Fitting a nanobody to a Brevundimonas helix-turn-helix protein

The site on this helix-turn-helix domain-containing protein from Brevundimonas sp. posed a problem of mixed chemistry. Aromatic side chains and alanines on its helices lay close to acidic groups, arginines and exposed backbone. A binder had to cover the nonpolar surface while offering partners to any polar groups it shielded from water. All structures and outcomes described here were computed, and none was measured in an experiment.

The target sequence was: MHFRPAANDVLVAEDLAFVQWFGVSAGRARVLSMLWRAQGEIVSASCFGLSRRSVYVYVSELRMALDPGAIHTRSKSGYALTQSGLDECRAALGAMHRWWSSEAAESRSLAA

The starting nanobody, numbered sequentially along its chain and not by an antibody scheme, was: EVQLVESGGGLVQAGGSLRLSCVASGIILKNHRLAWYRQPPGNERDWVATIRGGLTAYADSVKGRFTVSRDNAKNTLYLQMNSLEPEDTATYYCWDRDDQIWGQGTLVTVSS

Computed backbone of the complex, before any changes:
Amino acid sequence: MHFRPAANDVLVAEDLAFVQWFGVSAGRARVLSMLWRAQGEIVSASCFGLSRRSVYVYVSELRMALDPGAIHTRSKSGYALTQSGLDECRAALGAMHRWWSSEAAESRSLAA
Amino acid sequence: EVQLVESGGGLVQAGGSLRLSCVASGIILKNHRLAWYRQPPGNERDWVATIRGGLTAYADSVKGRFTVSRDNAKNTLYLQMNSLEPEDTATYYCWDRDDQIWGQGTLVTVSS
């Protein structure tokens, strides 16, 4: 069973930016987006809409995509982005926004 | 064997410049997602800069002073560091996210 769990689990622009910039799946990007939106505050493992095992696996994969120190595990509480992880995510969002803006301008010109 | 080897570190006075190199062997860096990280003495490792295709992104603390680049013909990642400050003192690591490998690091010491 690998379908999205709810109809309101729409991929937001942040999720897409993380998919494209870090090369992670939509599920991993969703977890990263929730950590990003918490701005370094702890997000309980139960808040992700996934089993605790799946969250553990997803966070492990995100550490490989960003770096091992980007996400702290807060024992019995959940997970939080470090300041370095926040900086990297902010820069990724900015870079993807610039890329998409450039691509839209080229499409609009249609000079071919 | 796949290796990344950093070089170019050393002692420099505040306001000075250094260029770090990261030479890859056993892999081709073209189209890889590459980054520089740094670890100040006694502190956690921090993200510095990323290059991915034609896109670059920088941590706020180094923006405008550092430039990341890649020479595909030499299979080398560079970090040009200008206007160095004592707070830039750290061991600098290159990171190839696609191959999940780090270099061994090169020490940069910026004296006041």

In the starting model, the binder's CDR2 gathered around target W21, while CDR3 lay against target F22, M64 and A65. The framework also took part, with binder Y37 hydrogen bonding to target L66, D67 and E88, and binder W47 resting on target D87, E88 and A91. This nanobody served as the first lead, and each design was built on the current lead and compared with it.

The first design combined R52Y and R97F. Binder R52 had lain against target W21 and bonded to the backbone of Q20, while binder R97 had touched target F22 and A65, bonding to the latter's backbone. Predicted binding was far weaker. The nanobody could not be placed reliably, so there were no new contacts to read and no way to divide the blame.

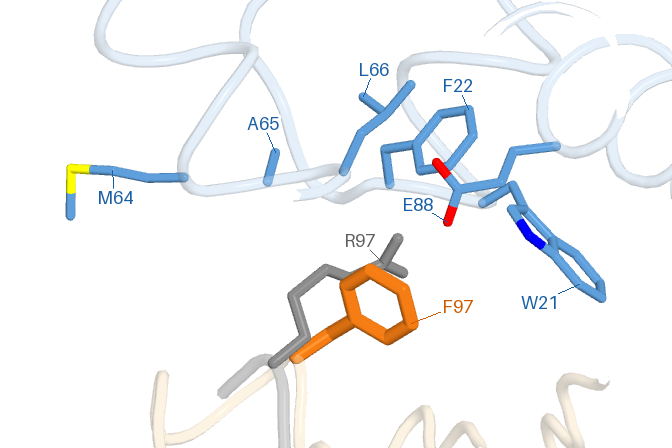
R97F is shown near target W21, F22, A65 and E88, with the old side chain in gray, the new one in orange and target residues in blue. Only one of the repeated predictions is pictured each time, with dashes for its possible hydrogen bonds; a bond that most other predictions lack is treated as absent in the text.

K30S in CDR1 and D99A in CDR3 replaced two charged residues that had made no lasting contact with the target. The design ranked better and became the current lead. Neither new side chain engaged the target, although binder R52 gained a hydrogen bond to the backbone of target W21. An indirect effect on the loops was possible, but the contacts did not establish a cause.

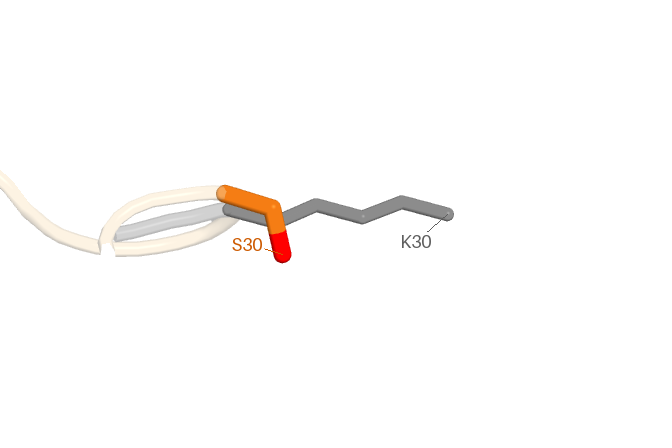
K30S is shown, with no target residue near enough to draw.

R52L removed the arginine that now bonded to the backbone of target Q20 and W21 and leaned on the tryptophan. Predicted affinity increased, and the mutation was carried forward. Leucine gave up those bonds but stayed against W21. Elsewhere, binder W47 and T50 gained hydrogen bonds to target E88, and binder R33 reached target G23. A shorter side chain may have covered the tryptophan adequately while letting its neighbours settle.

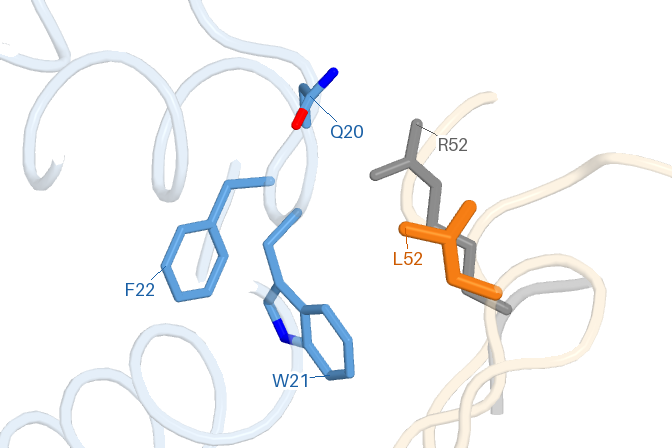
R52L is shown beside target Q20, W21 and F22.

I28T altered a CDR1 isoleucine that had no persistent contact with the target. Predicted binding was essentially unchanged, and the current lead stayed. Threonine was equally uninvolved, which suggested that polarity here mattered little to the interface.

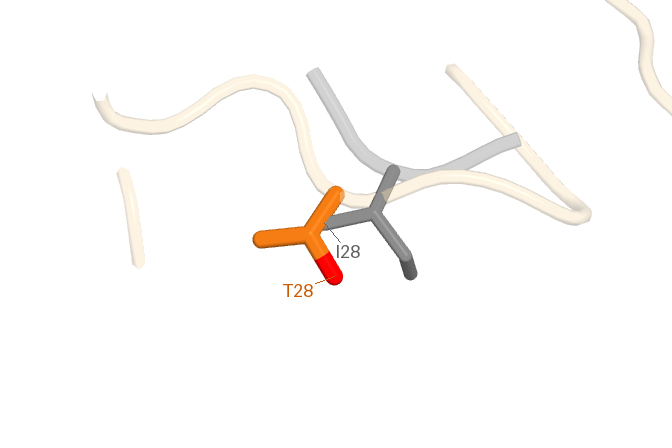
I28T is shown, with no target residue in drawing range.

In the same loop, N31G removed another side chain that had not engaged the target. This design ranked about level with the current lead and was not kept. Glycine found no partner, and binder Q100 lost its hydrogen bond to the backbone of target M64, apparently at little cost.

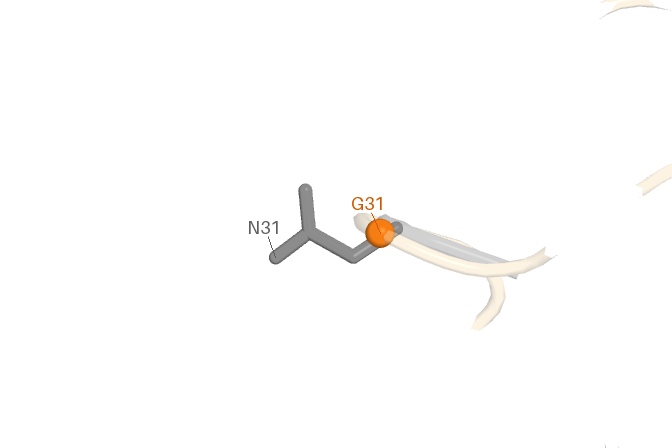
N31G is shown, with the target too distant to draw.

T50S and L52P changed two CDR2 residues that rested on target W21, with the threonine also bonding to target E88. Predicted affinity hardly moved, so the current lead was retained. Serine kept both of threonine's roles, and proline still met W21. Binder Y37 gained a bond to target D67, while binder E44 lost one to target H72. The tryptophan seemed to accept more than one shape of compact neighbour.

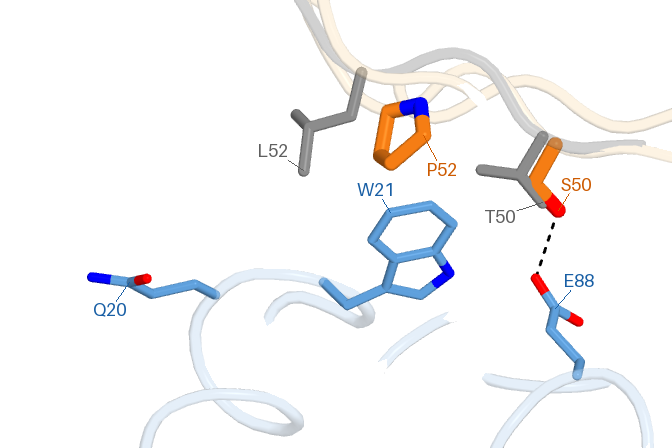
T50S and L52P are shown with target Q20, W21 and E88.

L52E put an acid in place of the leucine on target W21, and W95L shrank a CDR3 residue that had only grazed target M64, A65 and L66. The pair was predicted to bind about as well as the current lead and was not adopted. Glutamate lay against W21 and bonded to target Q20, while binder L95 remained peripheral. The bonds from binder W47 and T50 to target E88 disappeared. Glutamate's methylene groups may have supplied much of the contact that leucine had.

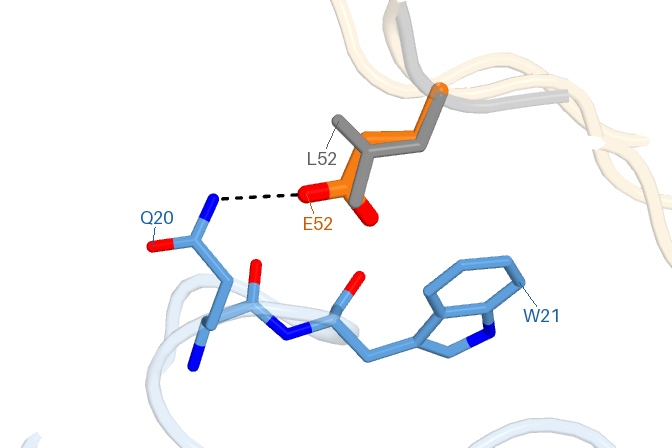
L52E is shown next to target Q20 and W21.

T50A, T56D and A57F were made together in CDR2. Binder T50 had contacted target W21 and E88, binder T56 had brushed target W21, A95 and R98, and binder A57 had sat against target W21 and A91. The design ranked far worse, and no dependable binding geometry emerged. Crowding by phenylalanine in an alanine-sized space was plausible, but could not be separated from the other mutations.

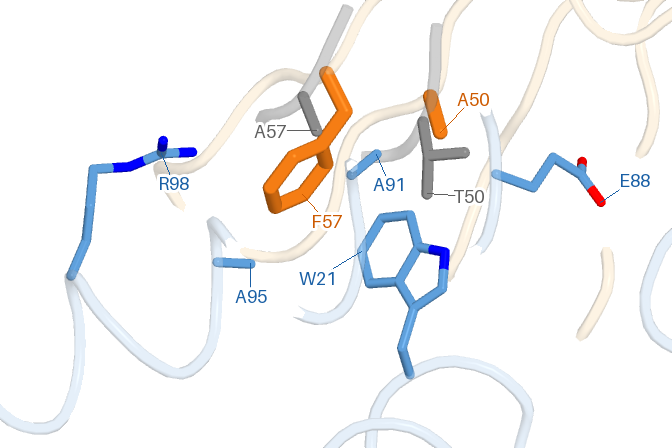
A57F and T50A are shown among target W21, E88, A91, A95 and R98.

The next design paired R33Y with T50E. Binder R33 had bonded to the backbone of target Q20 and W21 and lain over F22 and G23, while binder T50 had touched target W21 and bonded to E88. Predicted affinity decreased sharply, and the model gave no trustworthy arrangement of the complex. Placing a carboxylate beside target E88 could have been repulsive, and losing arginine's backbone bonds could have added to the cost.

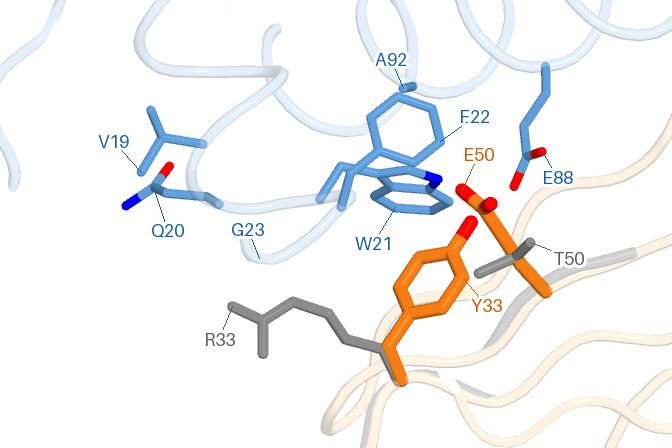
R33Y and T50E are shown with the variant laid onto the earlier design's pose, near target Q20, W21, F22, G23 and E88.

L55F alone enlarged the leucine that lay against target W21 and W99. It was predicted to bind worse. Phenylalanine still touched both tryptophans, and the backbone of binder T56 gained a bond to target R98, but binder W47 and T50 lost their bonds to target E88. Since those losses had been tolerated before, a poorer fit of the rigid ring seemed the likelier explanation.

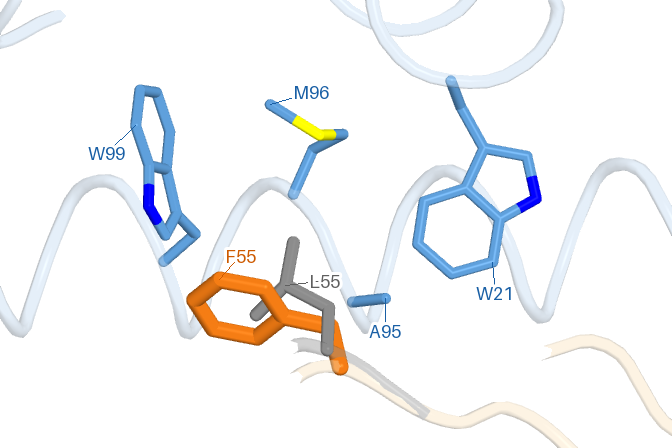
L55F is shown with target W21, A95, M96 and W99.

L55F was then combined with A57M and R97H. On the target, the leucine had met W21 and W99, the alanine had met W21 and A91, and the arginine had contacted F22 and A65 while forming a salt bridge with E88. Predicted binding was much weaker, with no reliable placement of the nanobody. Added bulk in CDR2 and the loss of a full positive charge near E88 were both possible causes.

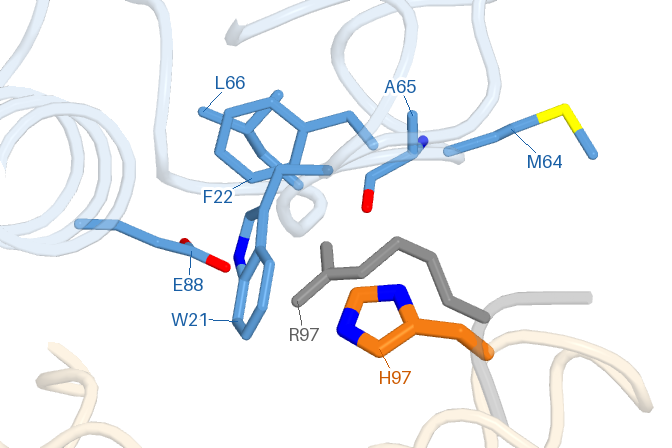
R97H is shown near target F22, M64, A65, L66 and E88.

A57L and Y58F changed the alanine against target W21 and A91 and the neighbouring tyrosine, which had only skimmed A91. Predicted affinity was far lower. Leucine kept alanine's partners and also reached target A95, while phenylalanine stayed marginal. Binder R33, however, lost its packing against target F22 and G23, and binder W47 lost its bond to target E88. The larger residue at binder position 57 may have wedged the surfaces apart, although it was not tested alone.

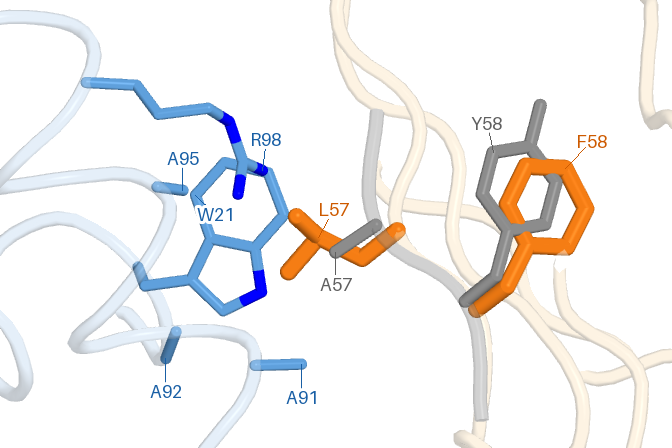
A57L and Y58F are shown with target W21, A91, A92, A95 and R98.

T50S by itself took a methyl group from the residue that touched target W21 and bonded to E88. The ranking was about the same, and the current lead stood. Serine stayed on W21, though this time neither it nor binder W47 bonded to target E88. Both the methyl group and those bonds appeared dispensable.

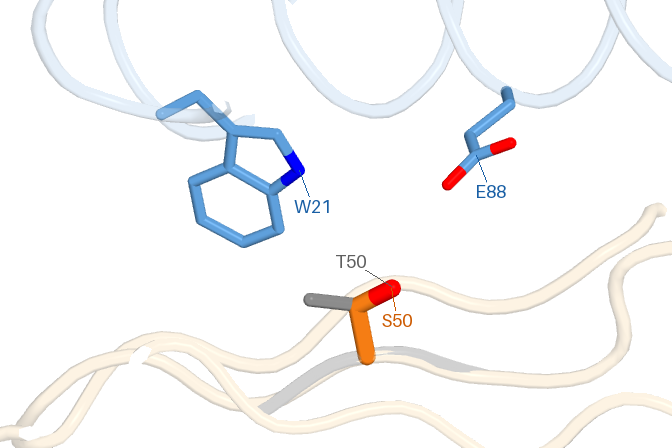
T50S is shown with target W21 and E88.

I28T, L52N and R97K placed a mutation in each CDR. The isoleucine had no regular partner, the leucine had covered target W21, and the arginine had lain against target F22 and A65, bonding to the A65 backbone and pairing with E88. Predicted binding was stronger, and this design became the current lead. Asparagine stayed on W21 and bonded to its backbone. Lysine kept the salt bridge and bonded to the backbone of both target A65 and L66, while binder Y37 gained a bond to target D67. Lysine's compact ammonium group may have suited this cluster of oxygens, but asparagine could equally have contributed. I28T alone had made no clear difference.

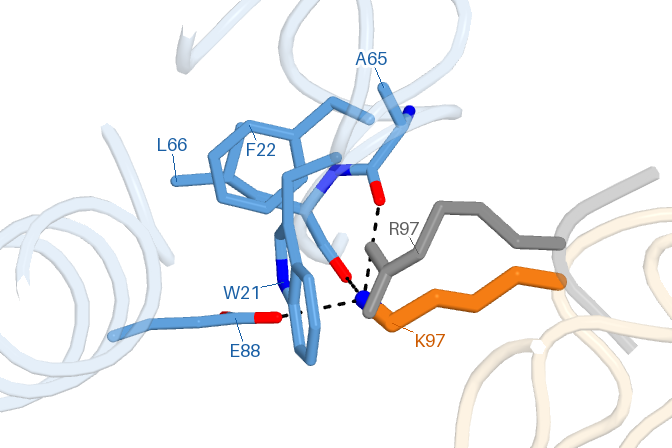
R97K is shown among target W21, F22, A65, L66 and E88.

On that background came R33K, N52I and Y58L. The arginine and asparagine had each bonded to the backbone of target W21, the arginine also touching F22, and the tyrosine had grazed target A91. Predicted affinity held roughly steady, and the mutations were not kept. Lysine made only glancing contact, isoleucine rested on W21 without a hydrogen bond, and leucine stayed at the margin. Binder K63 also came near the like-charged target R98. Either the backbone bonds were worth little or nonpolar contact made up for them.

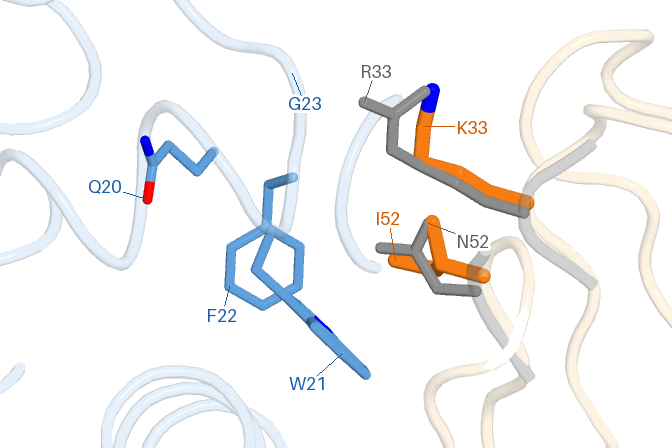
R33K and N52I are shown beside target Q20, W21, F22 and G23.

Another design joined T50N, A57S and W95F. The threonine and alanine had both touched target W21, the alanine also meeting A91, while binder W95 had brushed target M64 and L66. It ranked far below the current lead. Asparagine bonded to target E88 but left W21, serine kept alanine's partners, and phenylalanine remained peripheral. Binder R33 moved its backbone bond from target W21 to F22, and binder E44 lost its bond to target H72. More polar groups around the target tryptophan might have been costly, but no single mutation could be blamed.

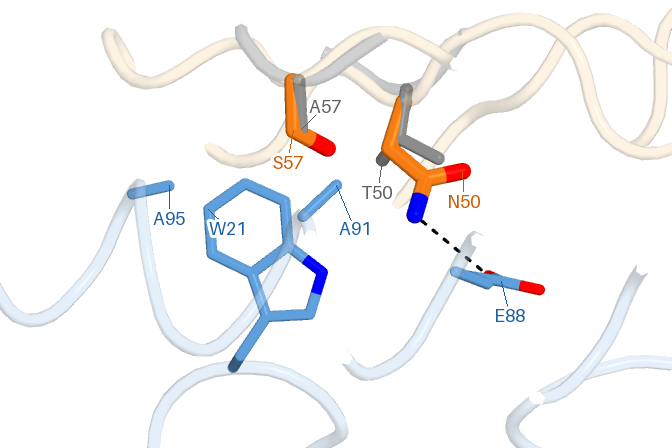
A57S and T50N are shown with target W21, E88, A91 and A95.

K97H replaced only the lysine that bonded to the backbone of target A65 and L66 and paired with E88. Predicted affinity decreased greatly. Histidine found partners in target M64, A65, L66 and D67, but made no salt bridge to E88. Binder R33 shifted from target W21 to A65 and D67, and binder Y37 lost its bonds to target L66 and E88. A short, mostly neutral ring probably could not stand in for a flexible cation, despite the new contacts.

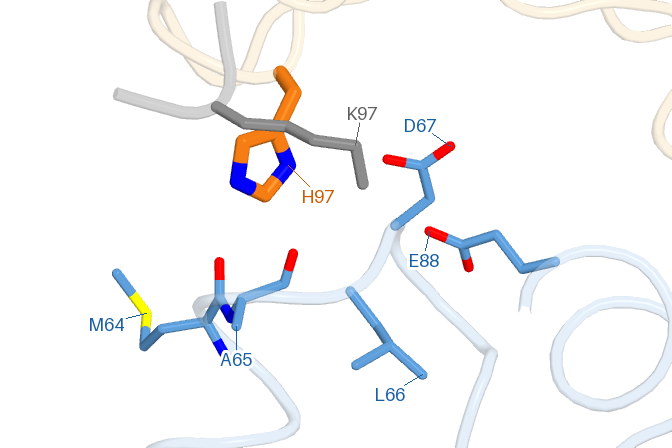
K97H is shown among target M64, A65, L66, D67 and E88.

R33K and K97Y changed the arginine on target W21 and F22 together with the lysine serving target A65, L66 and E88. The design was predicted to bind far worse. Binder K33 kept the bond to the target W21 backbone. Tyrosine lay against A65 and L66 without bonding to their backbone, and offered E88 a hydrogen bond in place of the salt bridge. Because R33K had been tolerated in another combination, the lost charge at binder position 97 was the more likely cause.

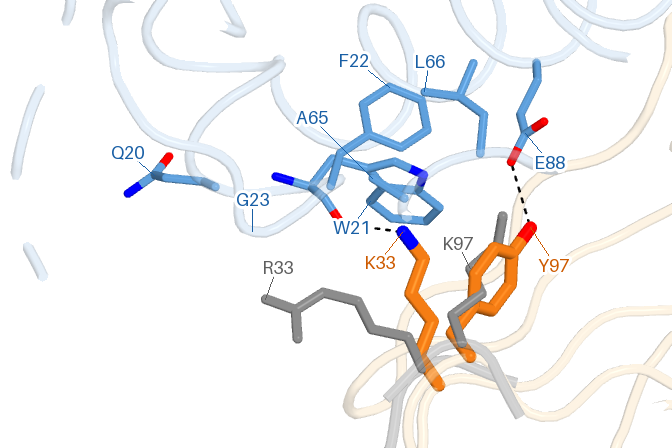
K97Y and R33K are shown with target W21, F22, A65, L66 and E88.

The best design overall was the one that introduced I28T, L52N and R97K. Relative to the starting nanobody it carried I28T, K30S, R52N, R97K and D99A, and it ranked far better, with a confidently modelled interface.

Its sequence was: EVQLVESGGGLVQAGGSLRLSCVASGITLSNHRLAWYRQPPGNERDWVATINGGLTAYADSVKGRFTVSRDNAKNTLYLQMNSLEPEDTATYYCWDKDAQIWGQGTLVTVSS

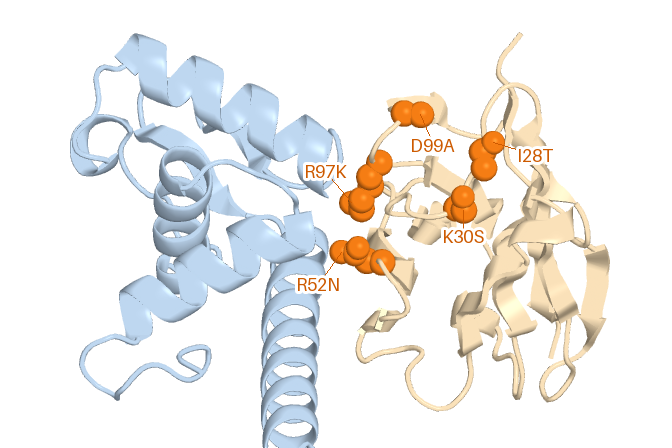
The whole final complex is shown with the target in pale blue, the binder in pale orange and the side chains that differ from the start as orange spheres.

The predictions favored a flexible cation at binder position 97, able to pair with target E88 while bonding to the backbone around A65 and L66. Lysine filled that role in the best design, and every design with an aromatic ring there ranked far worse. Around target W21, they favored modest binder side chains: threonine or serine at 50, leucine over phenylalanine at 55, and alanine at 57, although larger or more polar replacements at 57 were only tried in combinations. Binder position 52 was more permissive, with leucine preferred to arginine and asparagine present in the best design. At binder position 33, arginine or lysine was acceptable beside target W21 and F22.

The rest of the modelled interface rested largely on residues that were never varied, so their importance was inferred from contacts alone. Binder Y37 held target L66, D67 and E88, binder W47 lay along the target helix from S84 to A91, binder D60 paired with target R90, and binder Q100 and W102 met target M64 and D67, respectively. The predictions favored keeping that surface and the positive charge facing target E88, while avoiding an acid at binder position 50 and extra bulk where CDR2 met target W21, A91 and W99.